# Fitting a minibinder to a DUF4116 surface

The surface this binder covers is mostly helical, with leucine and isoleucine side chains in the middle and lysines and acidic residues around the rim. It belongs to a DUF4116 domain-containing protein from unclassified Bacteroidota. The binder has 75 residues and faces it with the first two of its three helices. All structures and binding outcomes here are computed rather than measured.

Target sequence: MQNKKSIKRKELYHYPTKIILAAIEAVDGNVKFHKWLLNSEYPELAALVSAIRHDVDAFNWLMKNNFSQLAAFSNAVDDEEDAIKWLRVHKFNFLLVLVDAVEEKPAAIDWLIKNKLQIFIIFTKKILKLKQDQNLRYADYHTINFK

Starting binder: MSEEYRELLEMLERIIREALEIARERGYDDEEIEELLFQIVYQAVTAFEAEGEITPEEAEEMESRLFRLIRRLLR

Predicted structure:
């Protein structure tokens, strides 16, 4: 990811609370809130939700619009080591905490509680649920072929 | 109360119920859960009011309803 000196470094906790809550609903699969986010002042969060769901166009949009940290986060929650290293090198520490929280690491959860950011525990739980549902359906598909 | 008030209240009620489940899964006691959930409510309602999404009267009503919900869920 070549940096063009214009990464928009807005931290997720700096978005309006209403927007963060809408993103949680969108991660949970609420299409109405996802579309609402897309039409808001913060379409990058709609793109983030889509990129977490492996939408390549949304990922590319984030990169083109200087939200490289959000694109990297969408890969990092899939345990892509290059994305995690990129976040670390560029000091996106909050996003790294959220990556650990998706994995339910106690230190990350404790950190969020101590810093009064527990709303993001819900956000990361929804991401984990989404990833678990995807894995379960893949396993069921292979099992059904055996029956 | 406004349409926006009702939508934000319903959203927060869902968030509160899910936050409760998460906290119980992690083994927090009722006192710890109450504090965590009260902080979620306070932070969200304060932000909604500051951002102009709800009026001060609506903020007081929302906070009261959500605190009462939390206490009911915790017995």
């Amino acid at each position: 990811m070549q940096n063009k000196k214009s990464i928009k470094r807005k931290e997720l906790y700096h978005y309006p609370t209403k927007i963060i809550l809408a993103a949680i609903e969108a991660v949970d699969g609420n299409v109405k809130f996802h579309k609402w986010l897309l039409n808001s002042e913060y379409p990058e969060l709609a793109a983030l939700v889509s990129a977490i769901r492996h939408d390549v166009d949304a990922f590319n949009w984030l990169m083109k619009n200087n939200f490289s940290q959000l694109a990297a986060f969408s890969n990092a929650v899939d345990d892509e080591e290059d994305a995690i290293k990129w976040l670390r090198v560029h000091k996106f520490n909050f996003l790294l905490v959220l990556v650990d929280a998706v994995e339910e690491k106690p230190a990350a959860i404790d950190w969020l509680i101590k810093n009064k950011l527990q709303i993001f525990i819900i956000f990361t739980k929804k991401i984990l649920k989404l990833k678990q549902d995807q894995n379960l359906r893949y396993a069921d598909y292979h099992t059904i072929n055996f029956k | 109360m406004s349409e926006e008030y009702r939508e934000l209240l319903e959203m927060l009620e869902r968030i509160i119920r899910e936050a409760l489940e998460i906290a119980r899964e992690r083994g927090y006691d009722d006192e710890e859960i109450e504090e965590l959930l009260f902080q979620i409510v306070y932070q969200a309602v304060t932000a909604f009011e500051a951002e102009g999404e709800i009026t001060p009267e609506e903020a007081e009503e929302m906070e009261s309803r959500l605190f009462r919900l939390i206490r009911r869920l915790l017995r």

Each mutant is made from the best design so far and compared with it. Mutations are always in the binder.

## The target's lysine edge

Bottom line on Glu25Asp: predicted binding is about the same, so the starting design stays. The binder's Glu25, in helix 1, forms a salt bridge with target Lys125. Aspartate keeps the charge but is one carbon shorter and makes no steady contact, which suggests that this bridge contributes little.

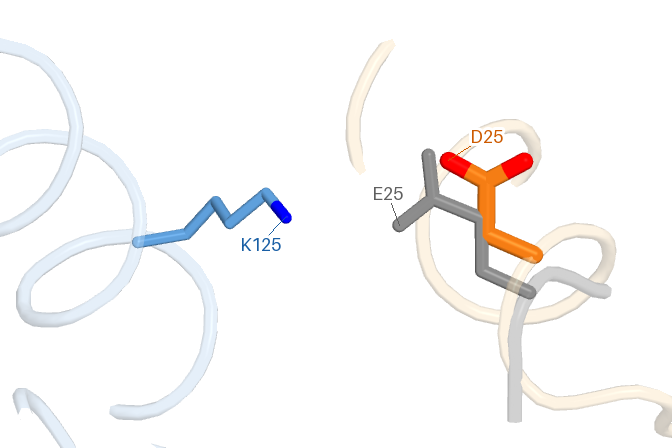
Glu25Asp beside target Lys125, with the old side chain in gray, the new one in orange and the target in blue. Dashes in these pictures mark polar contacts in a single prediction; some don't hold up in repeat predictions, and the text doesn't count them.

For the Glu18Thr mutant, predicted binding improves greatly. In helix 1, Glu18 forms a salt bridge with target Lys126 but also sits near the like charge of target Asp28. Threonine removes that repulsion, hydrogen-bonds to Lys126 and rests against both it and Ile122. A compact, neutral side chain seems to suit this partly greasy spot, although contacts also shift around binder positions 22, 25, 36, 39 and 43. Thr18 is carried forward.

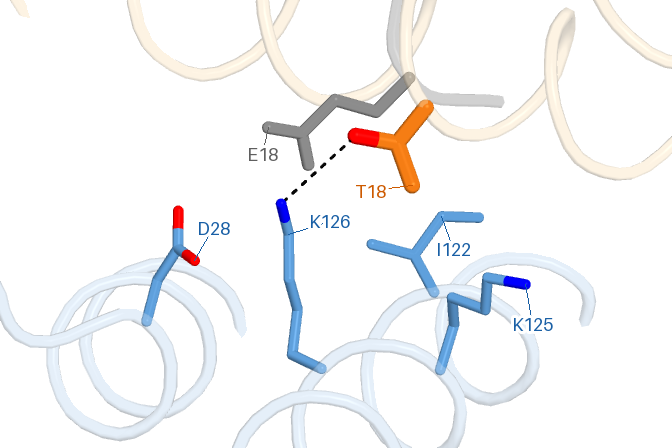
Glu18Thr with target Asp28, Ile122, Lys125 and Lys126.

## The two contact helices

The predicted affinity of Glu4Leu/Glu51Met falls far below that of the best design so far. Glu4, early in helix 1, pairs with target Lys18, while Glu51 in helix 2 lies against target Pro16 and hydrogen-bonds to the backbone of Thr17. The mutant cannot be placed reliably on the target. Neither replacement can reproduce those polar interactions, but their separate effects are unknown. Both are dropped.

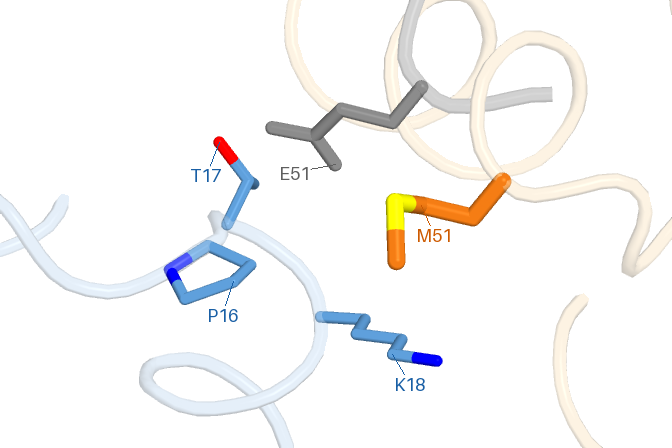
Glu51Met near target Pro16, Thr17 and Lys18.

Leu36Val sharply weakens the modelled association and is set aside. Either side chain at this helix 2 position touches target Gln118, so the local contacts do not explain the drop. Elsewhere, binder Glu4, Gln43 and Glu51 lose polar bonds to the target. Valine is shorter and less comfortable in a helix, so it may seat helix 2 less well.

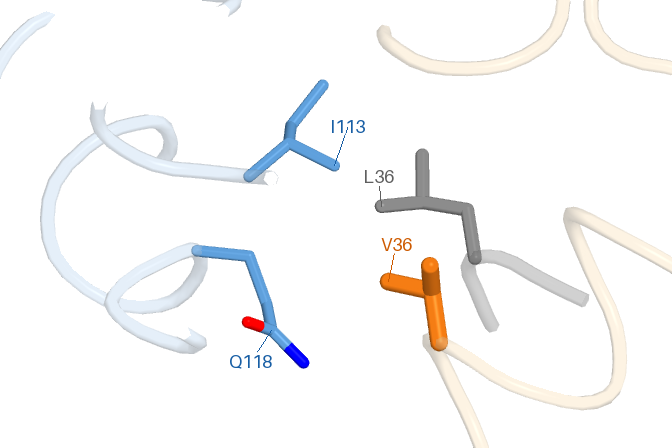
Leu36Val with target Ile113 and Gln118.

Ile15Met/Arg26Ile is expected to weaken binding greatly. In helix 1, Ile15 nestles against target Leu21, Ile24 and Ile122, and Arg26 lies along target Ile109 while pairing with Asp110. The mutant docks differently: Met15 meets target Ile119 and Ile122, and Ile26 ends up at Lys32, Phe33 and Trp36. Either mutation could be behind the move, and neither is kept.

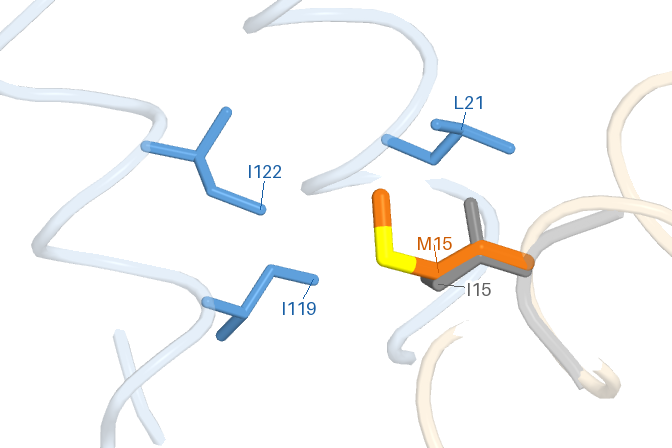
Ile15Met with target Leu21, Ile119 and Ile122, the old binder laid onto the new pose.

Bottom line on Ala44Thr: better predicted binding, and it joins the best design so far. Ala44 in helix 2 only grazes target Thr17, and threonine brushes Leu21 as well. The clearer gains are elsewhere, as binder Ile15 reaches target Ile119 and binder Glu51 adds close contact and another hydrogen bond with target Thr17. The extra bulk may settle the helices into a closer fit.

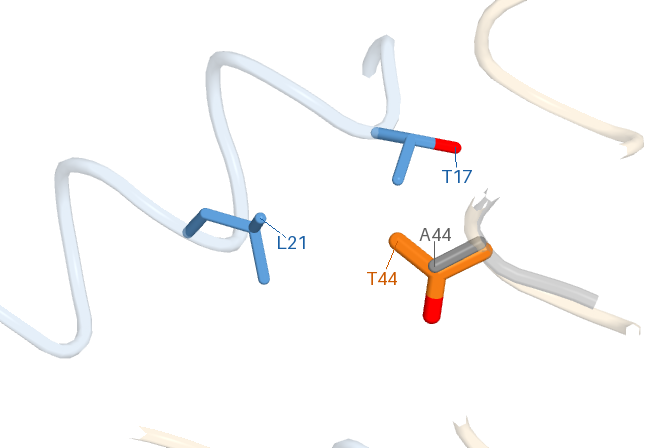
Ala44Thr with target Thr17 and Leu21.

For Ala19Val/Arg26Tyr, predicted binding deteriorates badly. Both positions are in helix 1, with Ala19 against target Ile122 and Arg26 against Ile109. No dependable arrangement emerges for the mutant. Valine might crowd a close approach, or tyrosine might be a poor substitute for a flexible cation near the target's acidic residues. The pair is discarded.

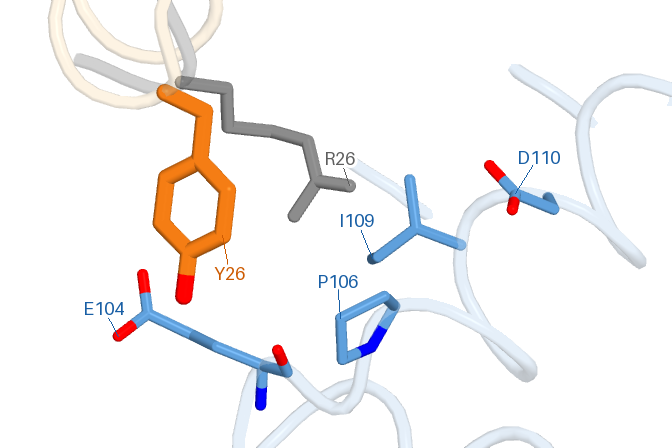
Arg26Tyr near target Glu104, Pro106, Ile109 and Asp110, the mutant laid onto the earlier design's pose.

## Along the binder's first helix

The computed affinity of Ile22Lys trails the best design so far by a wide margin. Ile22 fits against target Ile121, Ile122 and Lys125. Lysine keeps touching Ile121 and Lys125 and gains a salt bridge to target Glu104, but loses Ile122, while binder Glu7 and Glu51 also give up some contact. The new ion pair apparently cannot pay for putting a charge in a hydrophobic site, so Ile22 stays.

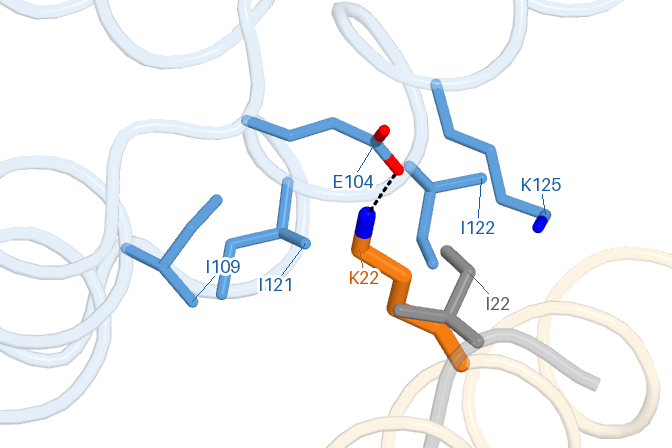
Ile22Lys with target Glu104, Ile121, Ile122 and Lys125.

Met11Gln/Glu25Ser weakens the modelled association and is not kept. Gln11 touches the same target residues as methionine: Leu21, Glu25 and Phe33. Ser25 loses both the bridge to target Lys125 and the repulsion from Glu104, and binder Leu8 and Phe48 slip off target Lys18. Since Glu25Asp shed that bridge harmlessly, I suspect the polar glutamine on a largely greasy patch, though this mutant cannot prove it.

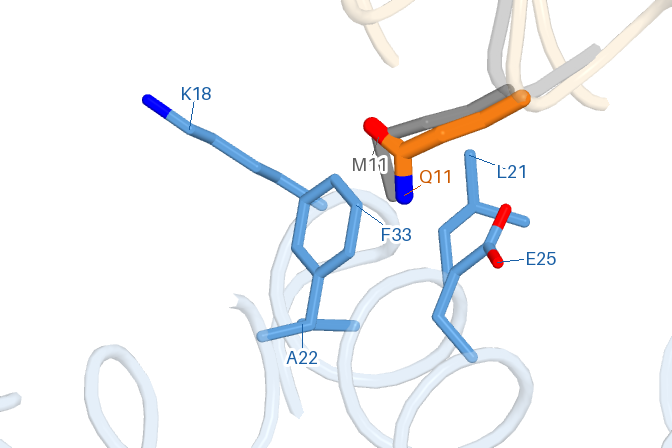
Met11Gln with target Leu21, Glu25 and Phe33.

Glu4Leu/Leu8Gly is expected to make binding much weaker, so it too is dropped. Glu4 pairs with target Lys18 and Leu8 leans on it, whereas neither replacement holds a steady contact. Binder Ile22 also loses target Ile122. Glycine tends to loosen helices, so the damage may come from a less stable helix 1 as much as from the missing contacts.

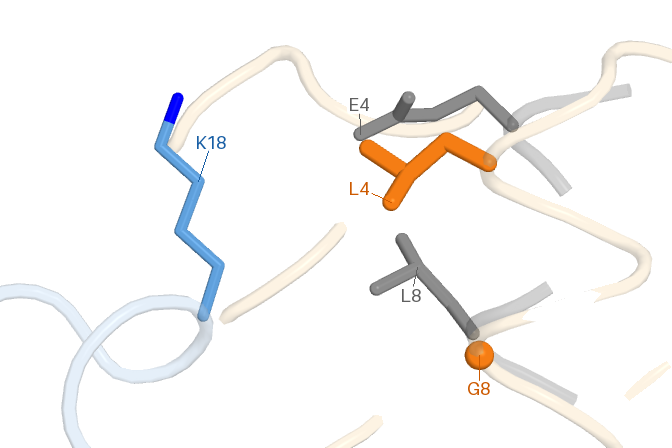
Glu4Leu and Leu8Gly beside target Lys18.

Bottom line on Met11Phe/Ile40Ser: much poorer predicted binding. Met11 normally lies across target Leu21, Glu25 and Phe33, and Ile40 in helix 2 rests on target Gln118. The mutant's placement is too uncertain to read contacts from. A rigid ring may not fit where methionine bends, and serine removes hydrophobic bulk, so either could be responsible. Both original residues stay.

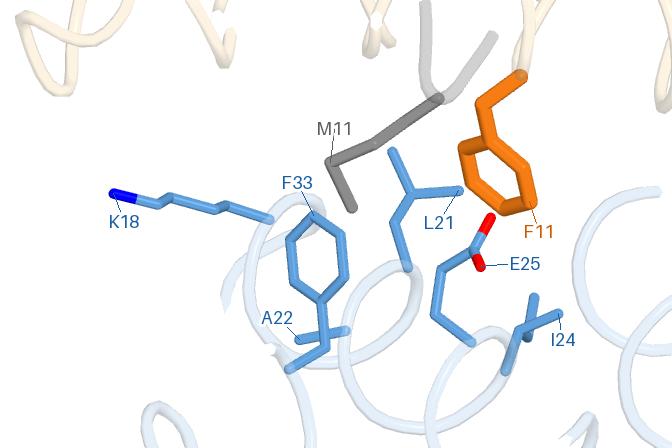
Met11Phe among target Leu21, Ile24, Glu25 and Phe33.

With Arg14Gly, binding probably deteriorates. Arg14 forms a salt bridge with the target's Glu25, and glycine has no side chain to offer in its place. The lost bridge is a plausible cause, as is the added flexibility in the middle of helix 1. Arg14 is retained.

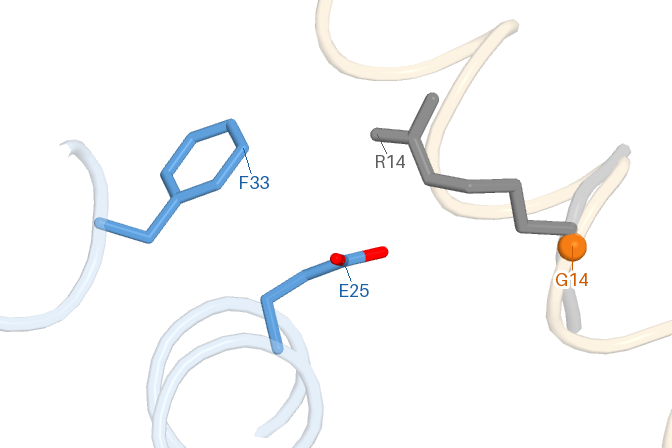
Arg14Gly with target Glu25 and Phe33.

## Polar positions around the binder

The predicted affinity of Arg68Glu roughly equals that of the best design so far, which stays as it is. Position 68 is in helix 3, where neither residue makes steady contact with the target. Even a charge reversal seems to matter little this far from the interface.

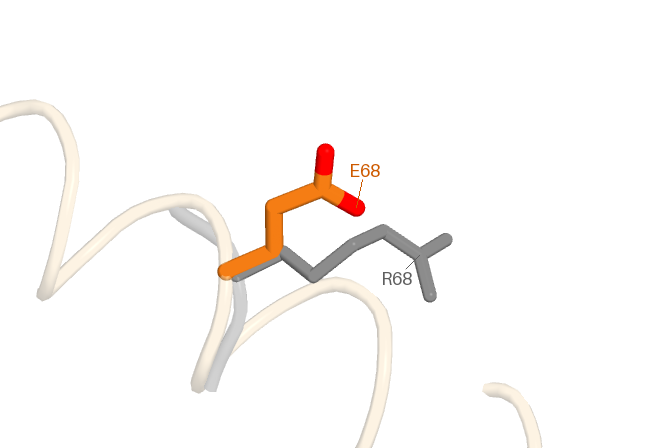
Arg68Glu, with no target residue close enough to be drawn.

Thr18Asn/Glu51Tyr greatly weakens the modelled association and is rejected. Thr18 touches target Ile122 and hydrogen-bonds to Lys126, while Glu51 sits on target Pro16 and Thr17 and hydrogen-bonds to the latter. The mutant has no trustworthy docked position. Asparagine lacks threonine's methyl group and tyrosine lacks glutamate's carboxylate, so both sites may suffer.

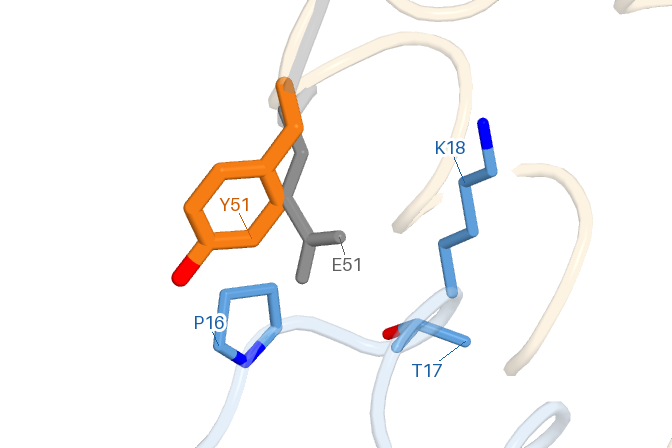
Glu51Tyr near target Pro16, Thr17 and Lys18, the mutant laid onto the earlier design's pose.

Arg14Gln/Arg26Met is expected to weaken binding severely. These helix 1 arginines pair with target Glu25 and lie along target Ile109, respectively, and without them the complex cannot be modelled with confidence. Removing positive charge near acidic parts of the rim is a reasonable explanation, though the blame cannot be divided. Both arginines stay.

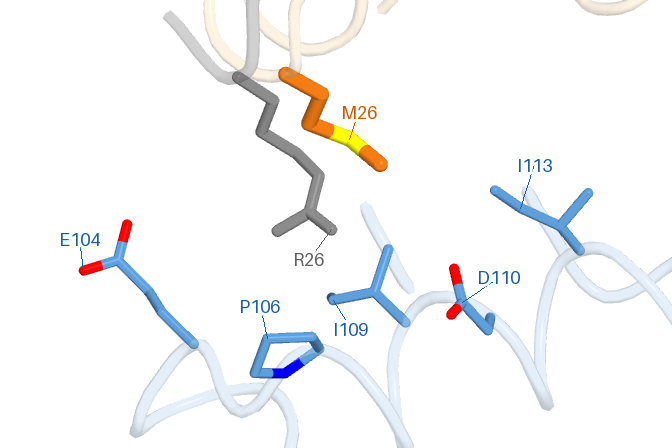
Arg26Met near target Glu104, Ile109, Asp110 and Ile113.

## The hydrophobic patch and its rim

Bottom line on Leu36Phe/Phe48Leu: improved predicted binding, and both mutations are carried forward. In helix 2, Leu36 touches only target Gln118, whereas phenylalanine also reaches Ile113 and Ile121. Leu48 keeps the old ring's contacts with target Thr17 and Leu21 but lets go of Lys18. Binder Thr44 settles onto target Leu21, and binder Thr18 gains target Lys125.

Meanwhile, binder Glu4 and Leu8 leave target Lys18 and binder Leu12 leaves target Leu21, so those contacts look dispensable here. Redistributing bulk along helix 2 may improve the fit, but neither mutation is tested alone.

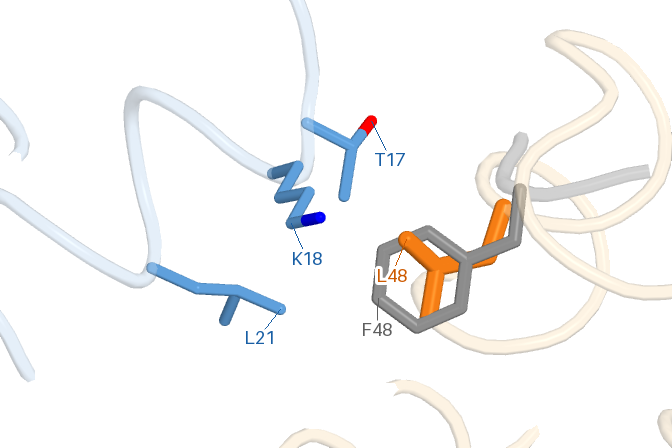
Phe48Leu with target Thr17, Lys18 and Leu21.

For Ala19Lys/Ile22Leu, predicted binding drops steeply, and the pair is not kept. Ala19 now only skims target Ile122; lysine presses against it but brings its charge close to target Lys125. Leu22 loses the hold that isoleucine has on target Ile121 and Lys125. Binder Ile15 and Thr18 lose contacts too, and binder Arg26 shifts toward target Glu104 and Lys125. Repulsion, altered side-chain shape or both may be unseating helix 1.

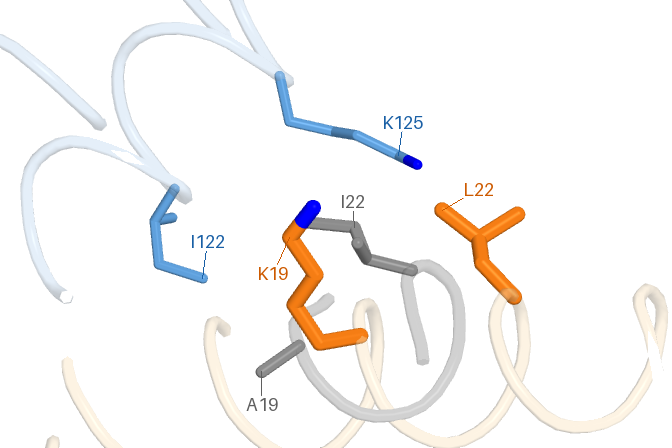
Ile22Leu and Ala19Lys with target Ile122 and Lys125, the old binder laid onto the new pose.

The computed affinity of Glu21Met about matches that of the best design so far, so Glu21 remains. This helix 1 glutamate forms salt bridges with target Lys125 and Lys129, which methionine only brushes, and binder Thr18 also loses its contact with Lys125. As at binder position 25, ion pairs on this edge seem to add little, perhaps because water competes for them.

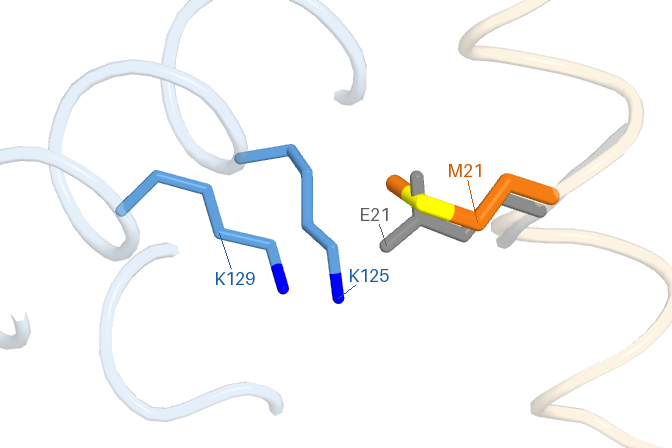
Glu21Met with target Lys125 and Lys129.

## What this target wants from a binder

The best design overall carries Glu18Thr/Leu36Phe/Ala44Thr/Phe48Leu. It has a confidently modelled interface and is predicted to bind far better than the starting design.

Final binder: MSEEYRELLEMLERIIRTALEIARERGYDDEEIEEFLFQIVYQTVTALEAEGEITPEEAEEMESRLFRLIRRLLR

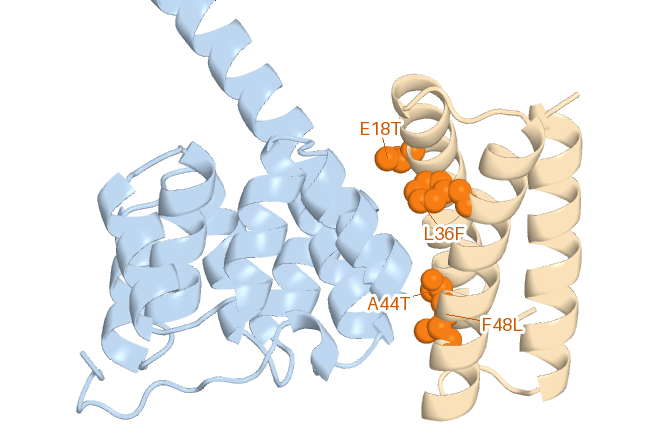
The whole final complex, with the target in pale blue, the binder in pale orange and the side chains that differ from the start as orange spheres.

Along helix 1, the predictions favor hydrophobic side chains in the middle of the interface: Met11 on target Leu21 and Phe33, Ile15 on target Ile119 and Ile122, and Ile22 on target Ile121. Position 18 does best with a small, neutral threonine that touches target Ile122 and hydrogen-bonds to Lys126. Along helix 2, they favor Phe36 and Leu48 together, with Ile40 against target Gln118 and Thr44 against target Leu21.

At the rim, they favor keeping Arg14 opposite target Glu25, Arg26 by target Ile109 and Asp110, and Glu51 hydrogen-bonded to target Thr17. The evidence for Arg26 and Glu51, as for binder positions 11, 15, 19 and 40, comes only from double mutants. The binder's Glu21, Glu25 and Arg68 each tolerate a substitution.

The predictions argue against an acid at binder position 18, a lysine at 22, a valine at 36, glycine within helix 1 and, more tentatively, anything bulkier than alanine at 19. A salt bridge gained at the expense of hydrophobic fit looks like a poor trade on this surface.